# Substitutions in a minibinder against a bacterial cyclophilin-like protein

The target was a bacterial cyclophilin-like domain-containing protein.

Target sequence: MKLKMTIGQDEYIATLIDSKAVEGFITQLPLKLTLQDYAGAEKISDLPARLSAEGSPPGTAASIGDLAYYAPWGNLAIFYKSSGYASGLIKLGSIEYNAKKLASYNKPIEALLEIVNE

Starting minibinder sequence: SEAFRARYVETAEQFQAQLLKRAPGMTVEDMVASYERAMALLGAQAESEEDEEVVEEARVALRRFLEEQIRLAQ

In silico complex, binder last:
């Protein structure tokens, strides 16, 4: 299953994993989110509803391009730098390419997230 | 560097705002985890001794903030 994220003229495609967290995430789509930088490593936005951590590892490290949910805060996180293990971080998928371009957005930005049905 | 200090200030403000917004519903474990994550993200980006000094300033300030939030949640 694939997700498209559109930011202005930029399009990103992510492959989503098979999990209960992802099942909950896709029910909230499409979403228009305001993404803001966090700690120089990721873009974040709150989700309208919490995702289930059931069946997910208690935490994970993140690689460049990873799409994740941070359960303690209830936000979507999209990584453009790698980061070490974090308890409560739940992987949802990964952007296929060009994730480092996210670093070029220096102000909060609107992103449209939607499932690709083809 | 001054760019790194700006990064720290922004990240510290983001962490504090998020914790204040959510602390009534967070467990102590989640508060501690979020603090540790914030520090790990900043520390991973320090490239000089000057940057590491900024990380230590952040650690002291954010730990004090964290401890107050934990105390208020008790």

All structures and binding effects described here were computed, and however plausible, none was measured.

## Step 1: p.Phe15Ala/p.Arg22Lys

The p.Phe15Ala/p.Arg22Lys variant ranked worse than the starting design, which remained the reference, the best design so far. In binder helix 1, Phe15 had rested against target Trp73, whereas alanine only grazed it and target Tyr38. Lys22 reproduced the arginine's contacts, including a salt bridge to target Asp46. The missing phenyl ring was therefore the likelier cause, although binder Arg7 also left target Gly40.

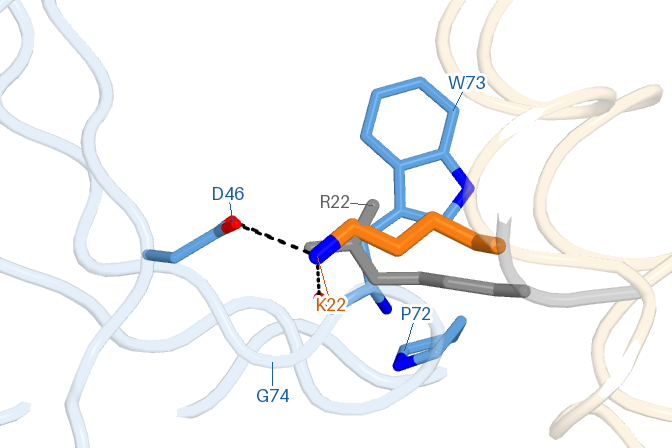
Close-up of p.Arg22Lys with target Asp46, Pro72 and Trp73, showing the old side chain in gray, the new one in orange and target residues in blue. These views use one predicted model apiece and draw its polar contacts as dashes; a bond that most other predictions lack is treated as absent in the text.

## Step 2: p.Thr11Met/p.Phe15Val/p.Arg22Ile

Introducing p.Thr11Met/p.Phe15Val/p.Arg22Ile gave a poorer predicted binder. Binder Met11 lay against target Tyr38 and Ala39 as threonine had, and Val15 still reached target Trp73. Ile22, short and nonpolar, lost the salt bridge to target Asp46 and the hydrogen bond to the Trp73 backbone, and scarcely met the ring. Thinner coverage of that tryptophan may have contributed.

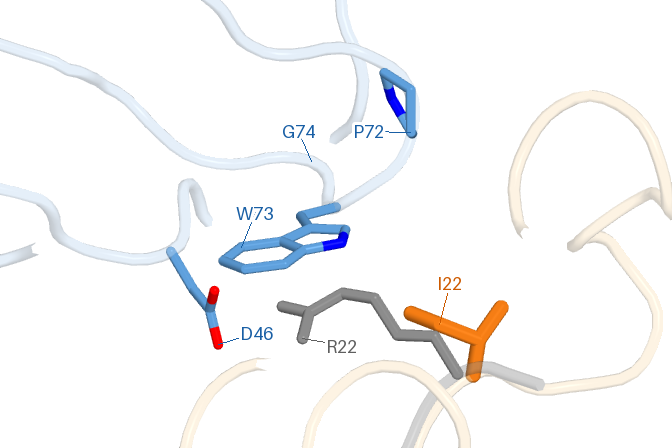
Close-up of p.Arg22Ile with target Asp46, Pro72 and Trp73.

## Step 3: p.Lys21Tyr/p.Arg22His/p.Met26Leu

The combination p.Lys21Tyr/p.Arg22His/p.Met26Leu was predicted to boost binding and became the reference. Binder positions 21 and 22 both gave up their salt bridges to target Asp46, but His22 stayed against target Trp73. In the following loop, Leu26 touched target Pro72 as well as the Trp73 that methionine had contacted. A closer nonpolar fit may have outweighed the lost charge pairs, though no substitution could be credited alone.

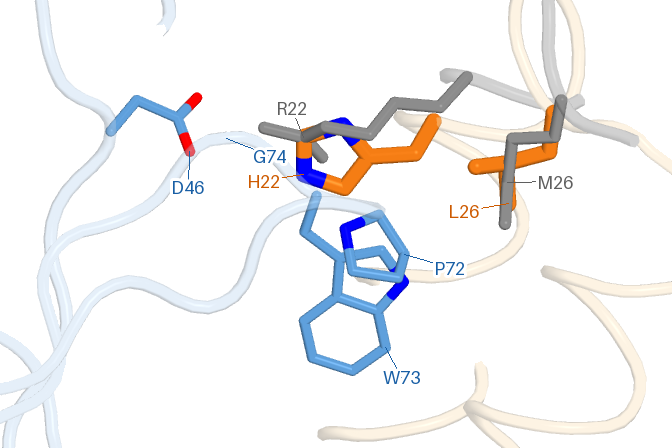
Close-up of p.Arg22His/p.Met26Leu with target Asp46, Pro72 and Trp73.

## Step 4: p.Ala33Asp/p.Met39Ile

With p.Ala33Asp/p.Met39Ile, the design ranked far worse, and it could not be placed reliably on the target. In binder helix 2, Ala33 had sat at the edge of target Tyr70, while Met39 had no consistent partner. A carboxylate beside that aromatic ring might have been costly to desolvate, but no new contacts were available to test this.

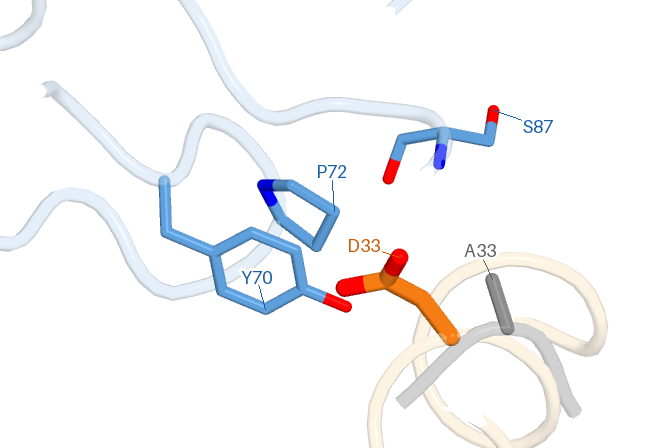
Close-up of p.Ala33Asp, laid onto the earlier design's pose, with target Tyr70, Pro72 and Ser87.

## Step 5: p.Tyr21Lys/p.Ala73Lys

The pair p.Tyr21Lys/p.Ala73Lys was predicted to diminish binding. Binder Lys21 restored the salt bridge to target Asp46, which tyrosine had only brushed. Binder position 73, in helix 3, made no lasting contact with either side chain. Binder Glu10 came near the similarly charged target Asp37, a possible penalty, but the contacts otherwise left the decline unexplained.

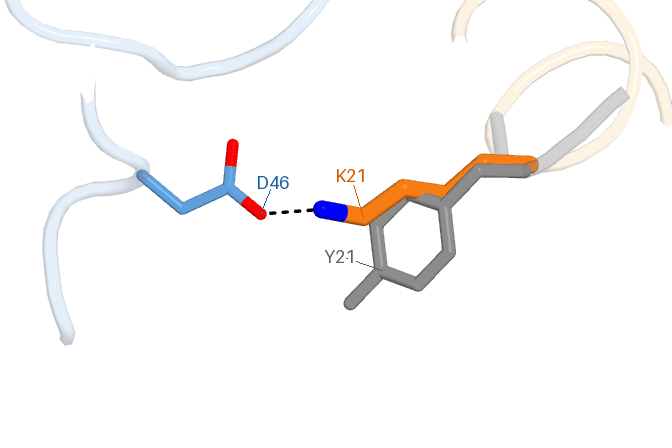
Close-up of p.Tyr21Lys with target Asp46.

## Step 6: p.Arg37Gln/p.Leu41Ile

After p.Arg37Gln/p.Leu41Ile, the design was far less likely to bind, by the model, and its position on the target was uncertain. Binder Arg37 had paired with target Glu42 and lain along target Tyr70 and Ala86, while binder Leu41 had fitted against target Tyr38, Ala39 and Ser83. Glutamine cannot form a salt bridge, and isoleucine branches closer to the backbone than leucine. Either change could have loosened helix 2 from the target.

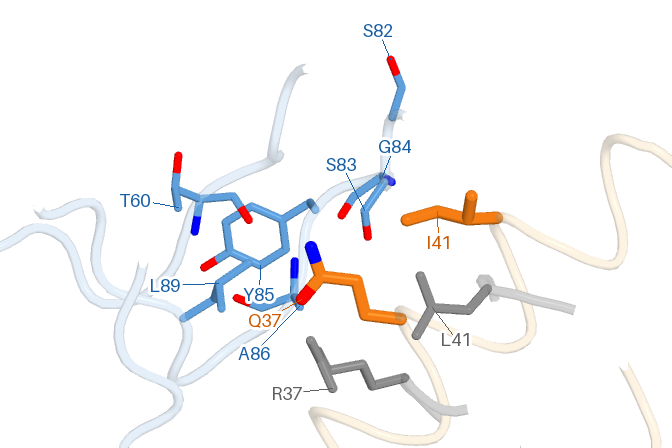
Close-up of p.Arg37Gln/p.Leu41Ile, laid onto the earlier design's pose, with target Ser83, Tyr85 and Ala86.

## Step 7: p.Ala6Arg/p.Ala33Asp/p.Glu49Pro

The substitutions p.Ala6Arg/p.Ala33Asp/p.Glu49Pro were predicted to be highly damaging. Binder positions 6 and 49 stayed out of steady contact, and Asp33 exchanged alanine's marginal contact with target Tyr70 for a hydrogen bond to target Ser87. That bond did not explain the drop. Its recurrence after step 4 cast suspicion on Asp33, although proline could also have disturbed binder helix 3.

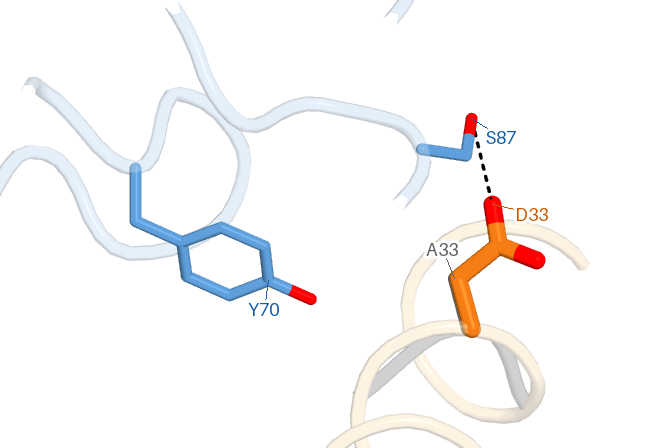
Close-up of p.Ala33Asp with target Tyr70 and Ser87.

## Step 8: p.Gln14Glu/p.Asp30Glu/p.Ala33Leu

A poorer predicted binder resulted from p.Gln14Glu/p.Asp30Glu/p.Ala33Leu. Binder Gln14 had hydrogen-bonded to the backbone of target Asp37 and Ala39. Glutamate kept only the Ala39 bond and brought a negative charge close to Asp37, a plausible source of repulsion. Binder Glu30 stayed against target Pro72, though Leu26 lost it. New contacts, including a hydrogen bond from the binder Leu33 backbone to target Tyr70, apparently did not compensate.

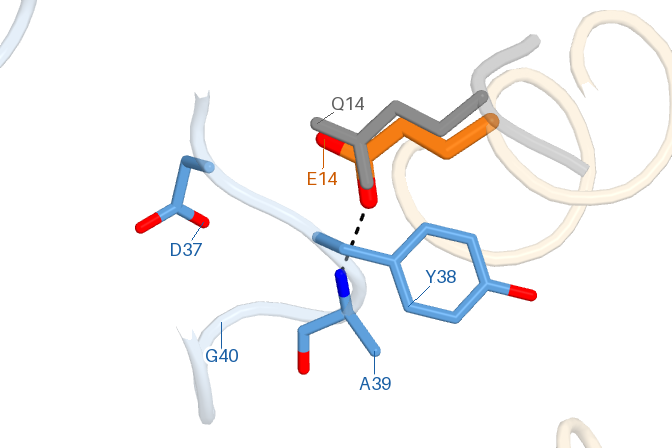
Close-up of p.Gln14Glu with target Asp37, Tyr38 and Ala39.

## Step 9: p.Tyr21Lys/p.Ser34Asp

The design carrying p.Tyr21Lys/p.Ser34Asp ranked worse. Binder Lys21 again paired with target Asp46. In helix 2, Ser34 had nestled against target Tyr70 and Trp73, with its backbone hydrogen-bonded to Tyr70. Aspartate hydrogen-bonded to both residues but no longer fitted snugly against Tyr70, and binder Phe15 lost Trp73. This aromatic site seemed better suited to a small neutral side chain.

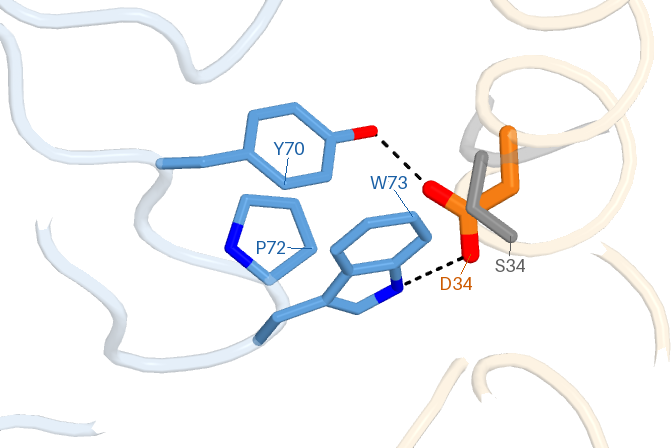
Close-up of p.Ser34Asp with target Tyr70, Pro72 and Trp73.

## Step 10: p.Phe15Tyr/p.His22Phe

Together, p.Phe15Tyr/p.His22Phe were predicted to diminish binding sharply, and no dependable complex emerged. Binder Phe15 and His22 had both leaned on target Trp73. Both replacements were aromatic, but one added a hydroxyl and the other a larger, nonpolar ring. The fit around the tryptophan may have depended on exact size and polarity.

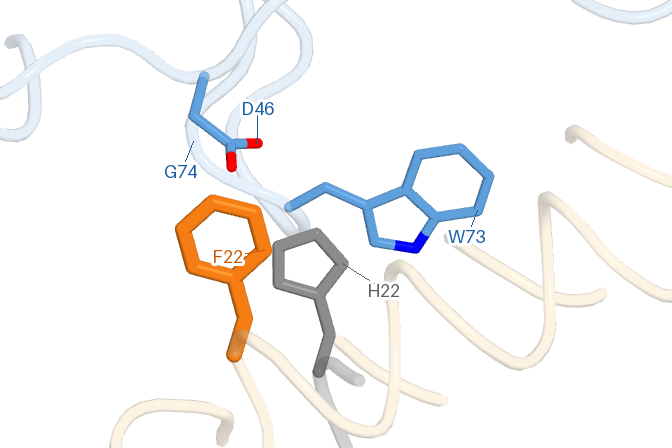
Close-up of p.His22Phe with target Asp46, Trp73 and Gly74.

## Step 11: p.Arg7Gln/p.Phe15Ile/p.Gln18His

The p.Arg7Gln/p.Phe15Ile/p.Gln18His variant was a much poorer predicted binder and had no trustworthy bound arrangement. In the reference, binder Arg7 lay against target Gly40 and near the positive target Lys81, so removing its charge might have helped. However, binder Phe15 and Gln18 both contacted target Trp73, and reshaping them together may have spoiled that fit.

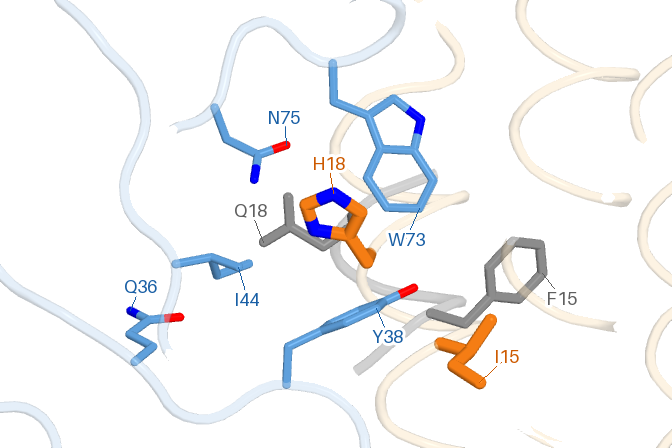
Close-up of p.Phe15Ile/p.Gln18His with target Tyr38, Ile44 and Trp73.

## Step 12: p.Leu26Ile/p.Ala38Asn

The model ranked p.Leu26Ile/p.Ala38Asn far worse and could not settle on a placement. Binder Leu26 had covered target Pro72 and Trp73, and binder Ala38 had just reached target Tyr38. Isoleucine altered the shape of the loop contact, while asparagine added polar bulk to helix 2 and favors helices less than alanine. Their effects could not be separated.

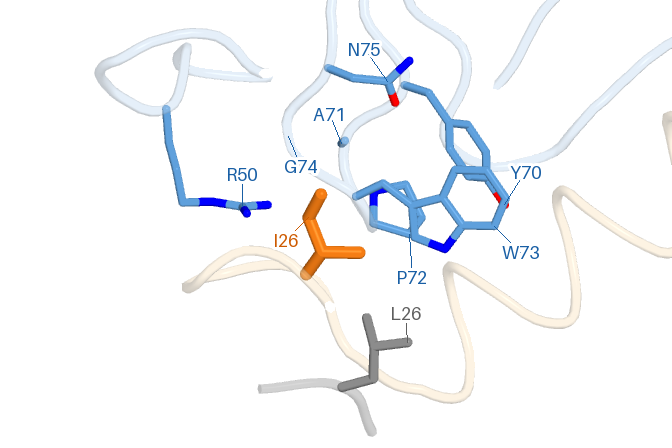
Close-up of p.Leu26Ile, laid onto the earlier design's pose, with target Tyr70, Pro72 and Trp73.

## Step 13: p.Ser34Asp/p.Leu41Arg

Combining p.Ser34Asp/p.Leu41Arg was predicted to be severely damaging, leaving the binding geometry unresolved. Both substitutions placed charges where helix 2 had presented neutral side chains, Ser34 to target Tyr70 and Trp73, and Leu41 to target Tyr38, Ala39 and Ser83. Binder Asp34 had accompanied a smaller decline in step 9, suggesting that Arg41 added a cost of its own.

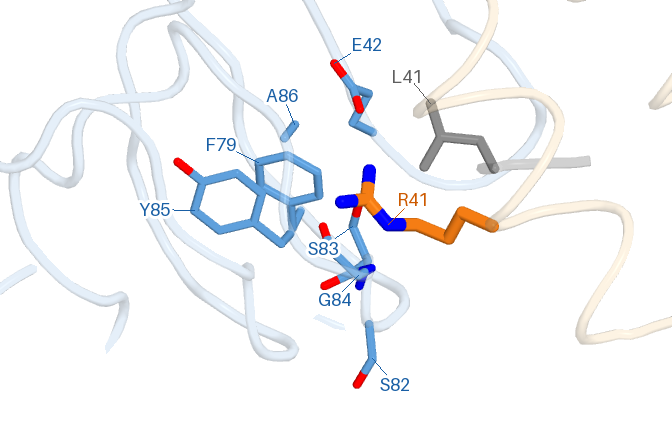
Close-up of p.Leu41Arg, laid onto the earlier design's pose, with target Glu42, Phe79 and Ser83.

## Step 14: p.Tyr21Lys/p.Met39Ile

The p.Tyr21Lys/p.Met39Ile variant ranked better and replaced the step 3 design as the reference. Binder Lys21 regained its salt bridge to target Asp46, while Ile39, like methionine, had no steady target contact. The same bridge had formed in steps 5 and 9, so it did not guarantee a gain. Ile39 may have helped within the binder, and its presence here pointed further to Asp33 as the liability in step 4.

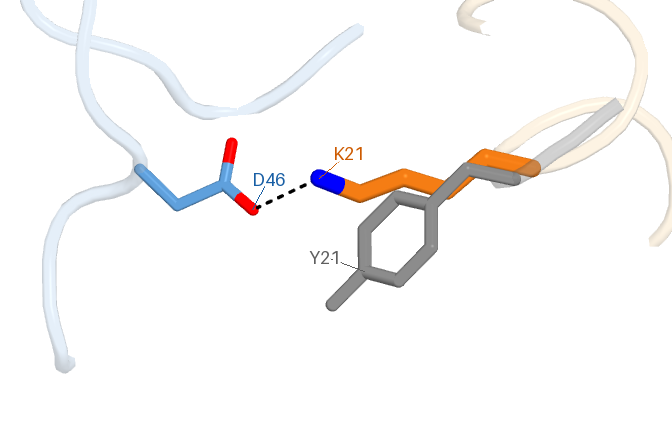
Close-up of p.Tyr21Lys with target Asp46.

## Step 15: p.Leu26Met/p.Ser34Gln/p.Leu62Met

With p.Leu26Met/p.Ser34Gln/p.Leu62Met, the model judged binding far less likely. Binder Met26 lost leucine's contact with target Pro72, and binder Asp30 lost that proline too. Gln34 still met target Tyr70 and Trp73, but traded the backbone hydrogen bond to Tyr70 for a bond to Trp73. Binder position 62 remained outside the interface. Uncovering Pro72 and enlarging residue 34 were both plausible causes.

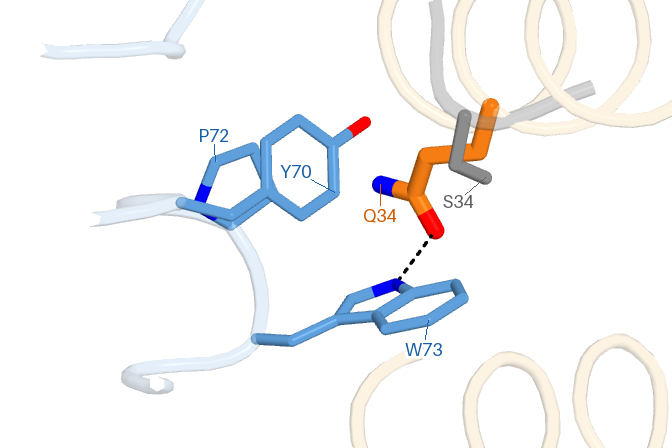
Close-up of p.Ser34Gln with target Tyr70, Pro72 and Trp73.

## Step 16: p.Phe15Trp/p.Leu41Arg

The pair p.Phe15Trp/p.Leu41Arg yielded a much poorer predicted binder. Binder Trp15 kept contact with target Trp73. Arg41 formed a salt bridge with target Glu42 but surrendered leucine's contacts with target Tyr38, Ala39 and Ser83. Binder Ser34 also separated from target Tyr70, and Arg7 from target Gly40. The new charge pair appeared to be poor compensation for the lost close fit.

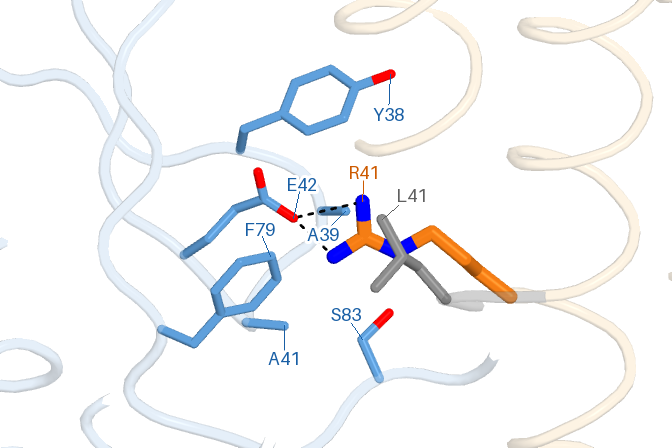
Close-up of p.Leu41Arg with target Tyr38, Ala39, Glu42 and Ser83.

## Step 17: p.Gln14Tyr/p.His22Arg/p.Ser34Phe

The set p.Gln14Tyr/p.His22Arg/p.Ser34Phe ranked far worse, and the binder shifted on the target. Binder Tyr14 abandoned glutamine's backbone hydrogen bonds for target Gln36, Ile44, Asp46 and Trp73. Arg22 paired with target Asp46 but approached the positive target Arg50, and Phe34 reached target Tyr38 in addition to Tyr70 and Trp73. The bulky rings probably displaced the binder, whose Thr11, Leu26 and Arg37 lost target Ala39, Pro72 and Tyr70, respectively.

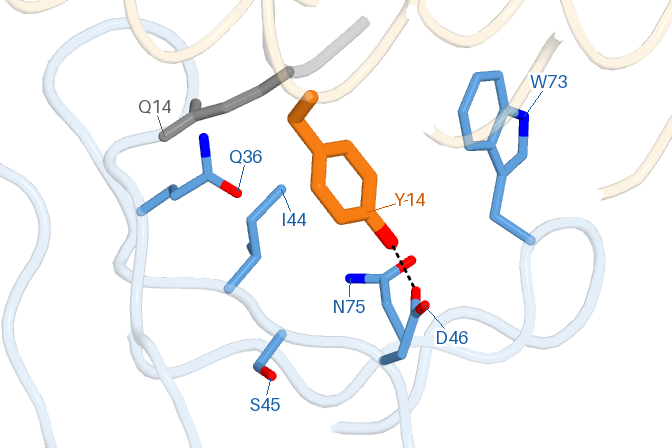
Close-up of p.Gln14Tyr, with the old binder laid onto the new pose, showing target Gln36, Ile44, Asp46 and Trp73.

## Step 18: p.Tyr8Lys/p.Glu13Arg

The substitutions p.Tyr8Lys/p.Glu13Arg were predicted to be advantageous, and the variant became the reference. Neither helix 1 position touched the target consistently before or after, so the contacts did not explain the gain. The added positive charge might have complemented acidic target residues such as Asp37 at a distance, or the effect might have arisen within the binder.

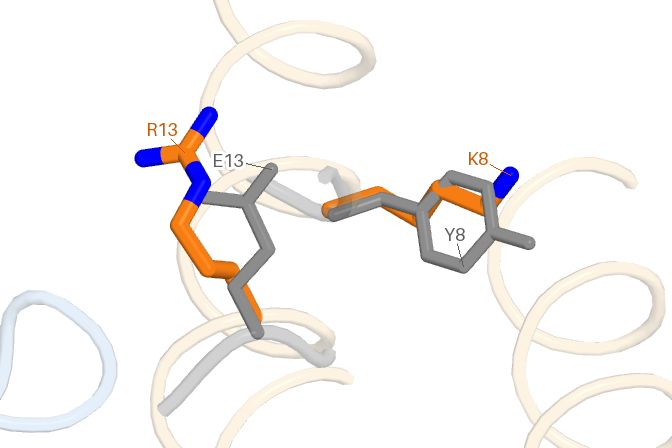
Close-up of p.Tyr8Lys/p.Glu13Arg, with no target residue near enough to be drawn.

## Step 19: p.Thr11Met/p.Gln14Arg

Adding p.Thr11Met/p.Gln14Arg was predicted to diminish binding greatly. Binder Met11 reached target Tyr38 as well as Ala39. Arg14 stayed against Tyr38, touched target Ile44 and hydrogen-bonded to target Gln36, but lost glutamine's bonds to the backbone of target Asp37 and Ala39. As in steps 8 and 17, this suggested that glutamine's length and neutral amide suited that stretch of backbone.

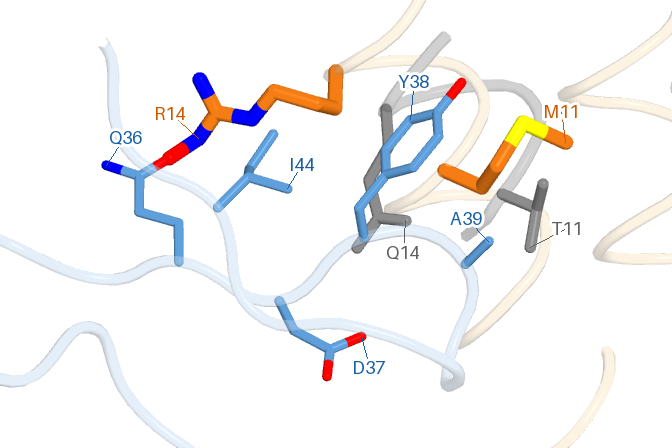
Close-up of p.Thr11Met/p.Gln14Arg with target Gln36, Asp37, Tyr38 and Ala39.

## Final design

The step 18 design was the best overall and ranked far better than the start, with a confidently modelled interface. It carried p.Tyr8Lys/p.Glu13Arg/p.Arg22His/p.Met26Leu/p.Met39Ile, with Lys21 restored to its original identity.

Final sequence: SEAFRARKVETARQFQAQLLKHAPGLTVEDMVASYERAIALLGAQAESEEDEEVVEEARVALRRFLEEQIRLAQ

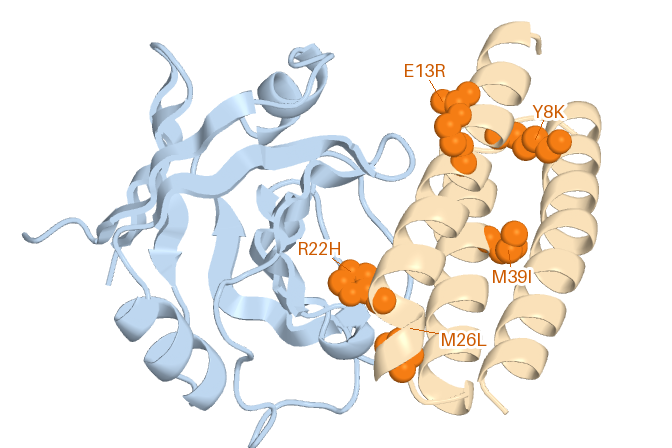
The whole final complex, with the target in pale blue, the binder in pale orange and the side chains that differ from the start as orange spheres.

## What the predictions favored against this target

The predictions favored a closely fitted surface around target Tyr70, Pro72 and Trp73. Binder Phe15, Gln18 and His22 surrounded the tryptophan, Leu26 and Asp30 covered the proline, and a small, neutral Ser34 met both aromatic rings. Every variant that replaced Phe15 or Ser34 ranked worse, although each carried other substitutions.

Along target Asp37 to Gly40, the preferred design offered a neutral amide at binder position 14 for backbone hydrogen bonds and a nonpolar leucine at 41, supported by Arg7, Thr11 and Gln45. Positive side chains at binder positions 37 and 21 paired with target Glu42 and Asp46. Lys8, Arg13 and Ile39 accompanied predicted gains without steady target contact.

The predictions argued against charge or extra bulk at binder positions 14 and 34, aspartate at 33, arginine at 41, and even similar-looking replacements around target Trp73. New salt bridges and hydrogen bonds generally brought no predicted benefit when they cost the existing close fit.